Researcher: The target is a MerR family transcriptional regulator from Advenella, possibly just one domain of it: MSVQITETIWLNQDEVCSLQHVAAVSGLSEADIMDLVETGVLSPVSEQTDSGMFYSECIVVARKARRLRDDFDLNADAVALVLNLLRRVDALESELQALQPAARRSRQPK

The starting minibinder, our first template, is: SHEYLAFKEKESGKWIIVEFDFDPNGGVDIKKIYIDIDGKEKALTPDHPLFREYYPDLHEYSEEEVRERLERNQ

The predicted pose of the binder on its target:
């Protein structure tokens, strides 16, 4: 049995979405999304936040935020802190990979 | 390829998220479907009783057909 579809958004193809779409797809309020922007967890496409445009990948992050809130009963500030730290860990891991790809392979990575 | 697609269900107007891979043989392999129950996200794997209830009509499309259909809708 299949469900019928009227609209689609690719979440991993750098599509641009309105604030209303980010909120609707993530299941957060527009205010919740703007709290994530204020804390640096999300960034709009342009520096002007009143335009309300975001990359669709922001929806993935916003749903992670909602899961953290729901699973761990965290307030908005704690959710933003955890998500900021996870993003920073990912960035640092990427930097380390970029600095040492040959050294890693030569050390028998198994 | 590992893909994430959000779609809006016609009857409910609610957004559902699907995690899938394109099949080398030309279809899609749905790994998980994410829905909201009582305001909380629920991840449905293929063995969940509700999985087929929310399965999108992407079920038998090739990668090219999925891209064309989605580009026309957006």
């Amino acid at each position: 049995m299949s469900v019928q579809i009227t609209e689609t958004i690719w979440l991993n193809q750098d599509e641009v979405c309105s604030l209303q779409h980010v909120a609707a797809v993530s299941g957060l309020s527009e205010a919740d999304i703007m709290d994530l922007v204020e804390t640096g967890v999300l960034s709009p496409v342009s520096e002007q936040t009143d335009s309300g445009m975001f990359y669709s990948e922001c929806i993935v992050v916003a749903r992670k935020a909602r899961r953290l809130r729901d699973d761990f009963d965290l307030n908005a500030d704690a959710v933003a802190l955890v998500l900021n730290l996870l993003r920073r860990v990912d960035a640092l891991e990427s930097e380390l990979q970029a600095l040492q790809p040959a050294a890693r392979r030569s050390r028998q990575p198994k | 390829s590992h893909e994430y697609l959000a779609f809006k269900e016609k009857e409910s107007g609610k957004w559902i998220i699907v995690e899938f891979d394109f099949d080398p043989n030309g279809g899609v392999d749905i790994k998980k479907i994410y829905i909201d129950i009582d305001g909380k996200e629920k991840a449905l794997t293929p063995d969940h009783p509700l999985f087929r209830e929310y399965y999108p009509d992407l079920h038998e499309y090739s990668e090219e057909e999925v891209r064309e259909r989605l580009e026309r809708n957006q």

Where do they meet?

Modeller: The binder's first strand pairs with the target's N-terminal stretch, roughly Gln4 to Leu11, while several binder side chains gather around target Trp10. Other binder strands face the target helices bearing Val25, Arg63, Arg66 and Arg67. Every structure and binding effect here is inferred by computation, not observed.

Researcher: Does changing the binder's alanine 6 to proline, glutamate 9 to isoleucine and proline 56 to serine hurt binding?

Modeller: Yes, predicted binding falls sharply. Ala6, in the first strand, pairs its backbone with target Ile9. Proline packs against target Ile9, Leu11 and Val25 but lacks an amide hydrogen, and that pairing disappears, a plausible cause despite a new bond to target Thr8. Ile9 of the binder only grazes target Val3, and Ser56 makes no lasting contact.

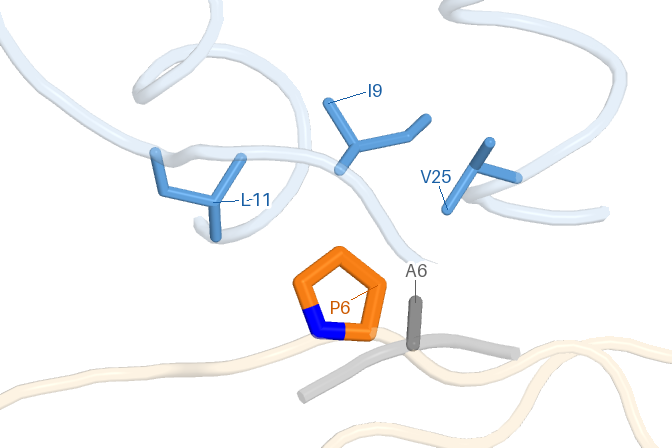
Alanine 6 to proline beside target Ile9, Leu11 and Val25, with the old side chain gray, the new one orange and target residues blue. Here and below, any dashes link polar atoms that lie close in one sampled model; a bond that most other predictions lack is treated as absent in the text.

Researcher: Is phenylalanine 7 to tryptophan, with lysine 40 to phenylalanine, bad news?

Modeller: Yes, predicted binding suffers badly, and no reliable complex emerges. Phe7 rests on target Ile5, where tryptophan may be too bulky. Lys40 only skims target Arg66 and Asp70, a charged patch offering phenylalanine little.

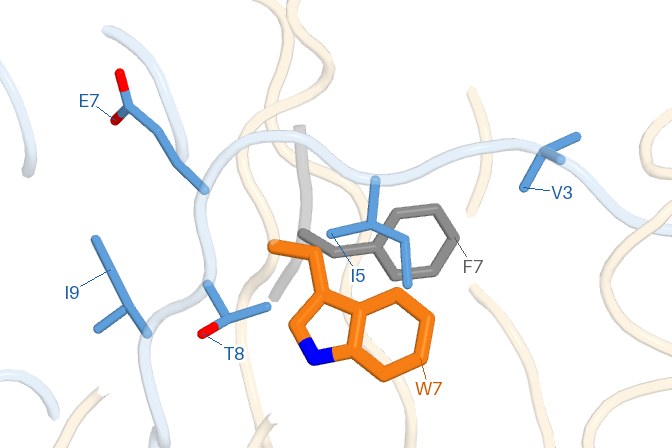
Phenylalanine 7 to tryptophan, overlaid on the template's pose, near target Ile5 and Thr8.

Researcher: Rate glutamate 53 to asparagine, tyrosine 54 to phenylalanine and leucine 58 to tyrosine.

Modeller: Harmful, by prediction. In the binder's helix, Asn53 gains packing on target Val3, Phe54 still just brushes it, and Tyr58 stays unengaged. The pose shifts, however, and packing on target Trp10, Ala24 and Thr8 thins, perhaps outweighing the gain.

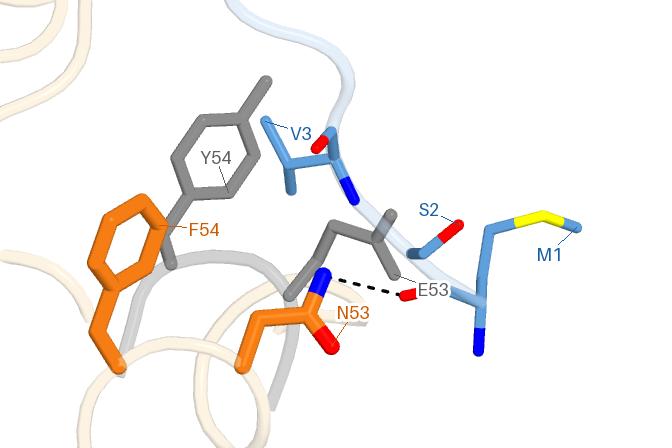
Glutamate 53 to asparagine and tyrosine 54 to phenylalanine near target Met1 and Val3, with the old binder overlaid on the new pose.

Researcher: Do glutamate 53 to glutamine and asparagine 73 to serine weaken binding?

Modeller: Yes, the mutant is expected to bind less well. Gln53 grazes target Met1 and Val3 as glutamate does, while Ser73 gives up a faint touch on target Thr8. Such marginal contacts don't explain the decline.

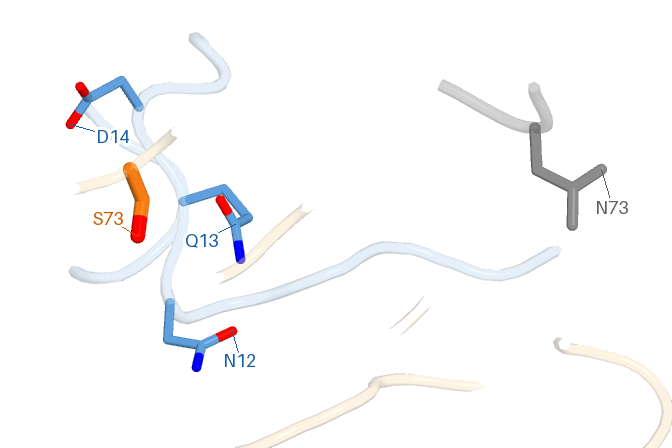
Asparagine 73 to serine near target Asn12, Gln13 and Asp14, with the old binder overlaid on the new pose.

Researcher: Is isoleucine 17 to arginine, with tyrosine 55 to phenylalanine, a setback?

Modeller: Yes, a severe one in the predictions, which cannot place the binder with confidence. Ile17, in the second strand, nestles against target Leu11, Val25 and Arg63. Arginine would push positive charge between greasy residues and another arginine. Tyr55 bonds to target Val3 through backbone atoms that phenylalanine keeps, so I suspect position 17 more.

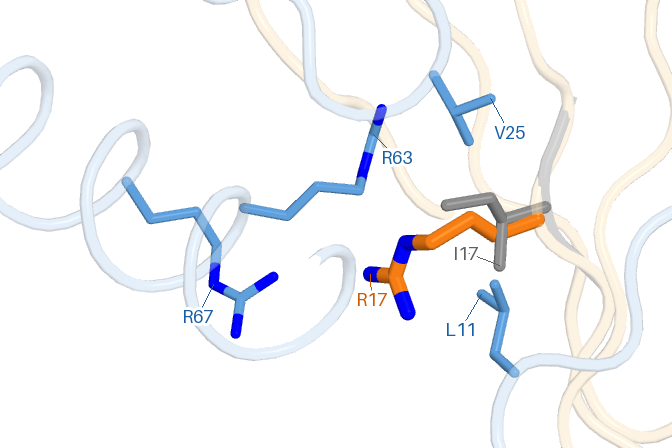
Isoleucine 17 to arginine, overlaid on the template's pose, among target Leu11, Val25 and Arg63.

Researcher: How do you rate alanine 6 to valine with glutamate 41 to glutamine?

Modeller: Very harmful, most likely, as the modelled binding mode becomes uncertain. Valine adds bulk beside target Leu11. Glu41, in the fourth strand, forms salt bridges with target Arg63 and Arg67, which neutral glutamine cannot. This mutant doesn't separate the two effects.

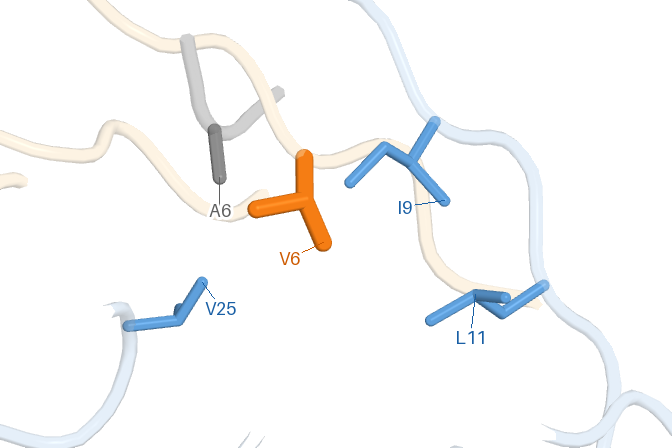
Alanine 6 to valine beside target Ile9, Leu11 and Val25.

Researcher: Does combining alanine 6 to phenylalanine, lysine 8 to alanine and lysine 10 to tyrosine hurt?

Modeller: Yes, greatly, with no dependable arrangement predicted. All three positions make backbone bonds to the target. A ring at 6 may crowd target Leu11, alanine shortens the side chain lying on target Glu7, and tyrosine may fit poorly against target Gln4 and Thr6.

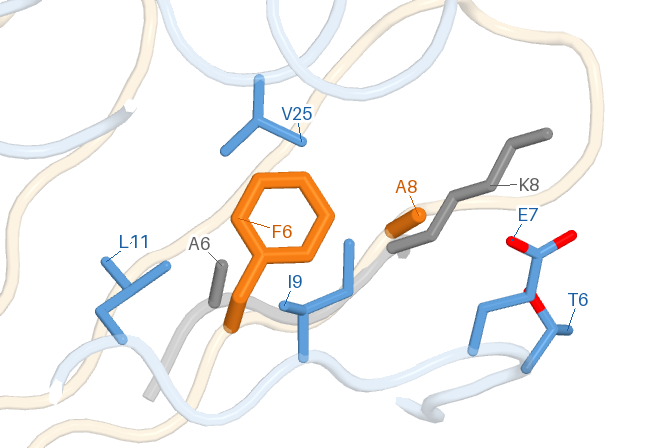
Alanine 6 to phenylalanine and lysine 8 to alanine, overlaid on the template's pose, along target Thr6, Glu7, Ile9 and Leu11.

Researcher: Are glutamate 9 to lysine and lysine 10 to serine bad news?

Modeller: Yes, computed binding drops. Lys9 loses glutamate's packing on target Val3. Ser10 keeps the backbone pairing with target Gln4 and adds a hydrogen bond there, but no longer reaches target Thr6. That end of the strand may be less well seated.

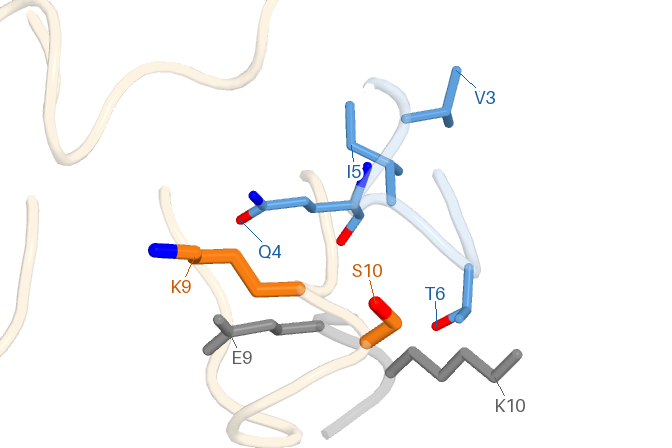
Lysine 10 to serine and glutamate 9 to lysine along target Val3, Gln4 and Thr6.

Researcher: Rate tyrosine 4 to aspartate, aspartate 36 to isoleucine and glutamate 41 to leucine.

Modeller: Strongly harmful in the prediction, leaving no credible complex. Tyr4 covers target Leu11, a poor neighbour for aspartate. Asp36 and Glu41 together pair with target Arg63, Arg66 and Arg67, and hydrocarbon side chains offer those charges neither salt bridges nor hydrogen bonds.

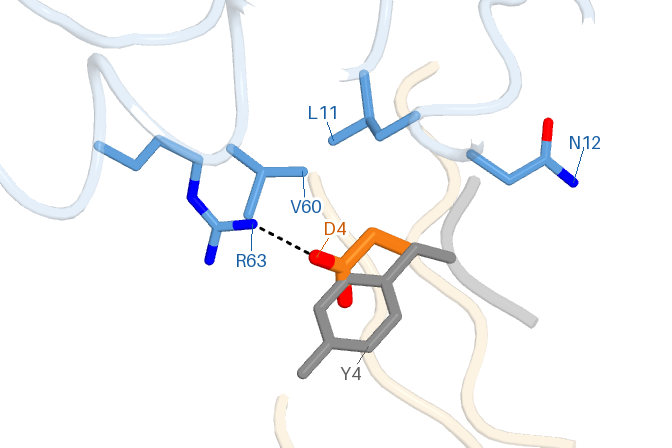
Tyrosine 4 to aspartate near target Leu11, Asn12 and Val60.

Researcher: Does binding suffer from glycine 39 to aspartate, lysine 40 to tyrosine and arginine 67 to aspartate?

Modeller: Yes, predicted binding falls steeply and the placement is unresolved. Binder Gly39 and Lys40 only skim target Arg66 and Asp70, and binder Arg67 grazes target Gln13, so lost contacts explain little. Possibly the loop needs glycine's flexibility.

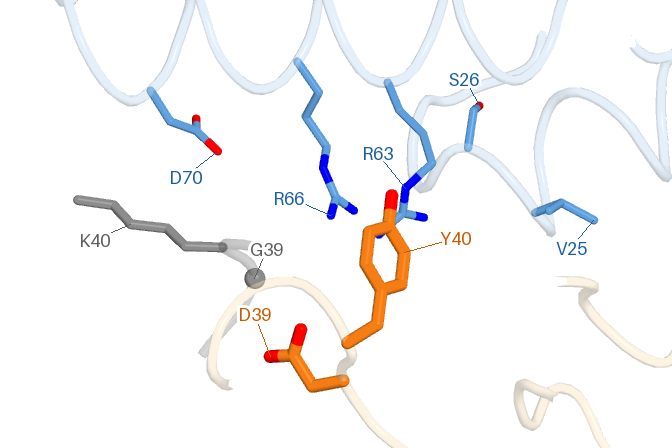
Lysine 40 to tyrosine and glycine 39 to aspartate, overlaid on the template's pose, near target Arg66 and Asp70.

Researcher: Is tyrosine 4 to phenylalanine, with glutamate 41 to arginine, bad for binding?

Modeller: Yes, very bad by prediction, with no trustworthy pose. Phenylalanine retains the ring that lies on target Leu11. Arginine reverses the charge facing target Arg63 and Arg67, making repulsion the likelier culprit.

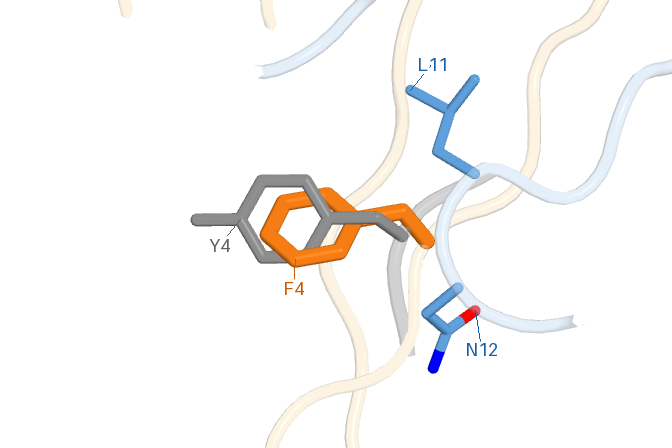
Tyrosine 4 to phenylalanine, overlaid on the template's pose, beside target Leu11 and Asn12.

Researcher: What's your rating for glutamate 3 to tyrosine, phenylalanine 20 to tryptophan and glutamate 41 to leucine?

Modeller: Most likely very harmful, since no convincing complex is predicted. Glu3 and Phe20 both lean on target Trp10, which larger rings might crowd, and Glu3 also hydrogen-bonds to target Asn12 and Gln13. Leucine again leaves the target arginines without a polar partner at 41.

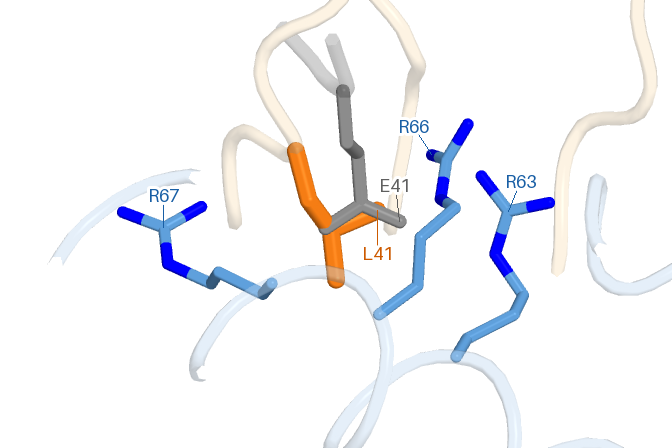
Glutamate 41 to leucine facing target Arg63, Arg66 and Arg67.

Researcher: Do histidine 48 to asparagine and tyrosine 55 to glutamine hurt?

Modeller: Yes, modelled binding weakens. Loop position 48 has no lasting target contact either way. Gln55 loses Tyr55's backbone bond to target Val3, and binder Leu70 leaves target Thr8, so a large ring at 55 may help position the binder's helix.

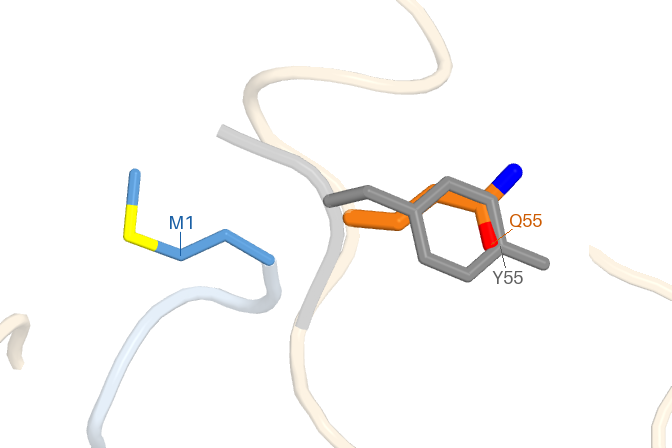
Tyrosine 55 to glutamine near target Met1.

Researcher: Is phenylalanine 7 to methionine, with lysine 10 to isoleucine, bad news?

Modeller: Yes, predicted binding suffers heavily, without a well-defined pose. Methionine replaces the ring on target Ile5 with a flexible chain. Branched isoleucine may suit neither the loop at 10 nor polar target Gln4 and Thr6. Either could be responsible.

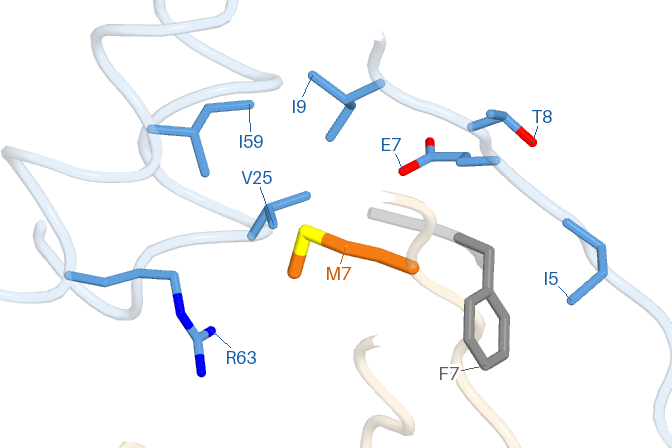
Phenylalanine 7 to methionine near target Ile5, Glu7, Thr8 and Ile9.

Researcher: Rate glutamate 3 to glutamine with glutamate 9 to serine.

Modeller: Harmful, the prediction suggests. Gln3 rests on target Asn12 but gives up the hydrogen bonds to target Asn12 and Gln13 and the packing on target Trp10. Ser9 scarcely reaches target Val3. Both ends of the strand seem to loosen.

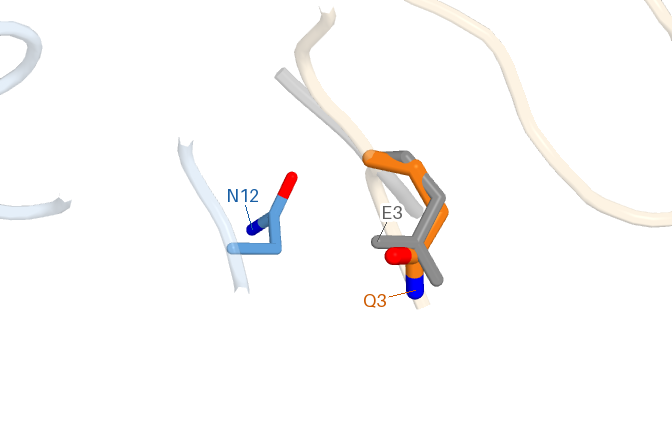
Glutamate 3 to glutamine beside target Asn12, with the old binder overlaid on the new pose.

Researcher: Does the combination of glutamate 3 to tyrosine, alanine 6 to valine and phenylalanine 7 to glutamate hurt?

Modeller: Yes, severely in the predictions, which find no reliable fit. Tyrosine removes the carboxylate near target Asn12 and Gln13, valine enlarges the side chain on target Leu11, and glutamate puts charge against hydrophobic target Ile5. Their shares can't be separated.

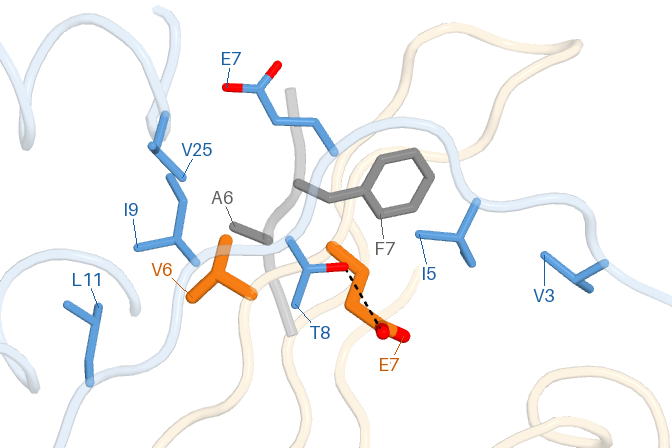
Alanine 6 to valine and phenylalanine 7 to glutamate along target Ile5, Ile9, Leu11 and Val25.

Researcher: Is alanine 6 to valine, with lysine 8 to asparagine, unwelcome news?

Modeller: No, it's neutral news: predicted binding is about the same, and the template stays. Val6 preserves pairing with target Ile9 and reaches target Val25 as well as Leu11. Asn8 keeps its backbone bonds, trading packing on target Glu7 for a hydrogen bond to target Thr6. So valine can fit, and probably doesn't explain the earlier losses alone.

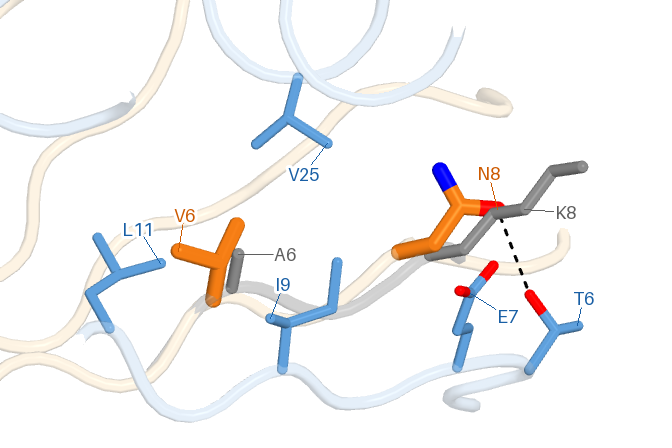
Lysine 8 to asparagine and alanine 6 to valine along target Thr6, Glu7, Leu11 and Val25.

Researcher: Rate phenylalanine 7 to asparagine, glutamate 41 to aspartate and arginine 69 to lysine.

Modeller: Beneficial, by prediction, and this mutant becomes the template. Asn7 still lies on target Ile5 and adds a hydrogen bond to target Thr8. Asp41 retains both salt bridges. Lys69, in the helix, packs on target Trp10, where arginine has no stable contact. These gains may outweigh Glu3's lost contacts with target Trp10 and Asn12, though no single substitution can take the credit.

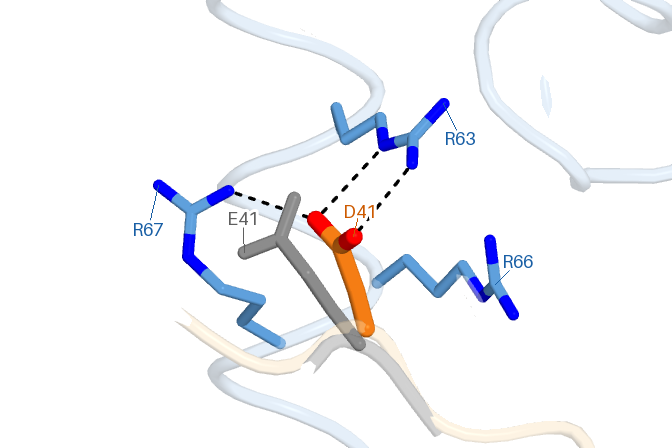
Glutamate 41 to aspartate facing target Arg63, Arg66 and Arg67.

Researcher: On that template, do aspartate 41 to glutamine and tyrosine 55 to tryptophan hurt binding?

Modeller: No, they are predicted to help, and both are kept. Gln41 gives up the salt bridges but hydrogen-bonds to target Arg67 and the backbone of target Arg63, packing on both and on target Arg66. Binder Asp36 regains a salt bridge to target Arg63, perhaps compensating. Tyr55 here only grazes target Ser2, and Trp55 makes no lasting contact, so any contribution is probably indirect. Glutamine's earlier poor showing with Val6 thus seems to depend on context.

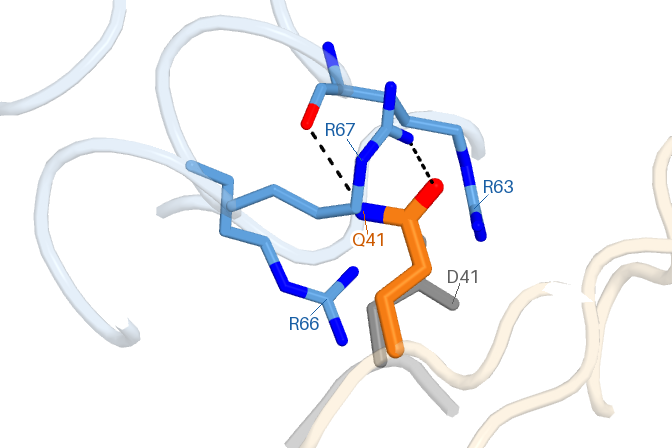
Aspartate 41 to glutamine facing target Arg63, Arg66 and Arg67.

Researcher: Which design comes out best?

Modeller: That last mutant, carrying Asn7, Gln41, Trp55 and Lys69. It has a confidently modelled interface and far better predicted binding than the start. Its sequence is: SHEYLANKEKESGKWIIVEFDFDPNGGVDIKKIYIDIDGKQKALTPDHPLFREYWPDLHEYSEEEVREKLERNQ

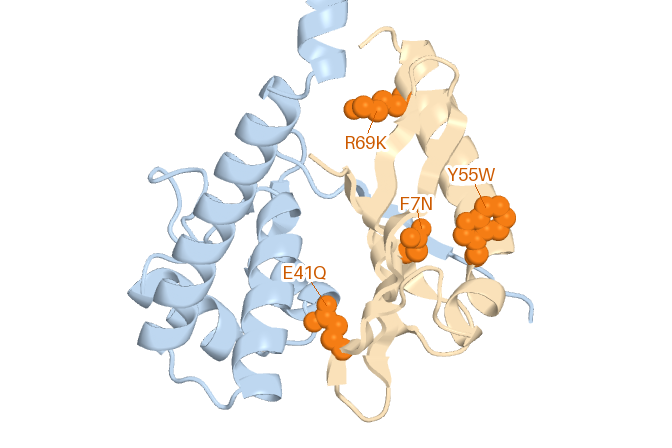
The final complex, with the target pale blue, the binder pale orange and side chains differing from the start as orange spheres.

Researcher: So what does this target want from a binder?

Modeller: The predictions favor unbroken backbone pairing from binder positions 4, 6, 8 and 10 to the target's N-terminal stretch. They favor a ring at 4 over target Leu11, alanine or valine at 6, and asparagine at 7 to reach target Thr8. Binder Trp15 covers target Ile9 and Val25, while Glu3, Leu5, Phe20, Phe22, Glu65, Val66 and Lys69 surround target Trp10. The binder's helix also lies along target Met1 to Ile5. Facing the target's arginines, the favored pattern is aspartate at 36 with an acid or, in the right context, glutamine at 41.

The predictions disfavor proline or a ring at 6, arginine in place of Ile17, and leucine or arginine at 41. Each appears only alongside other substitutions, so these warnings remain inferences.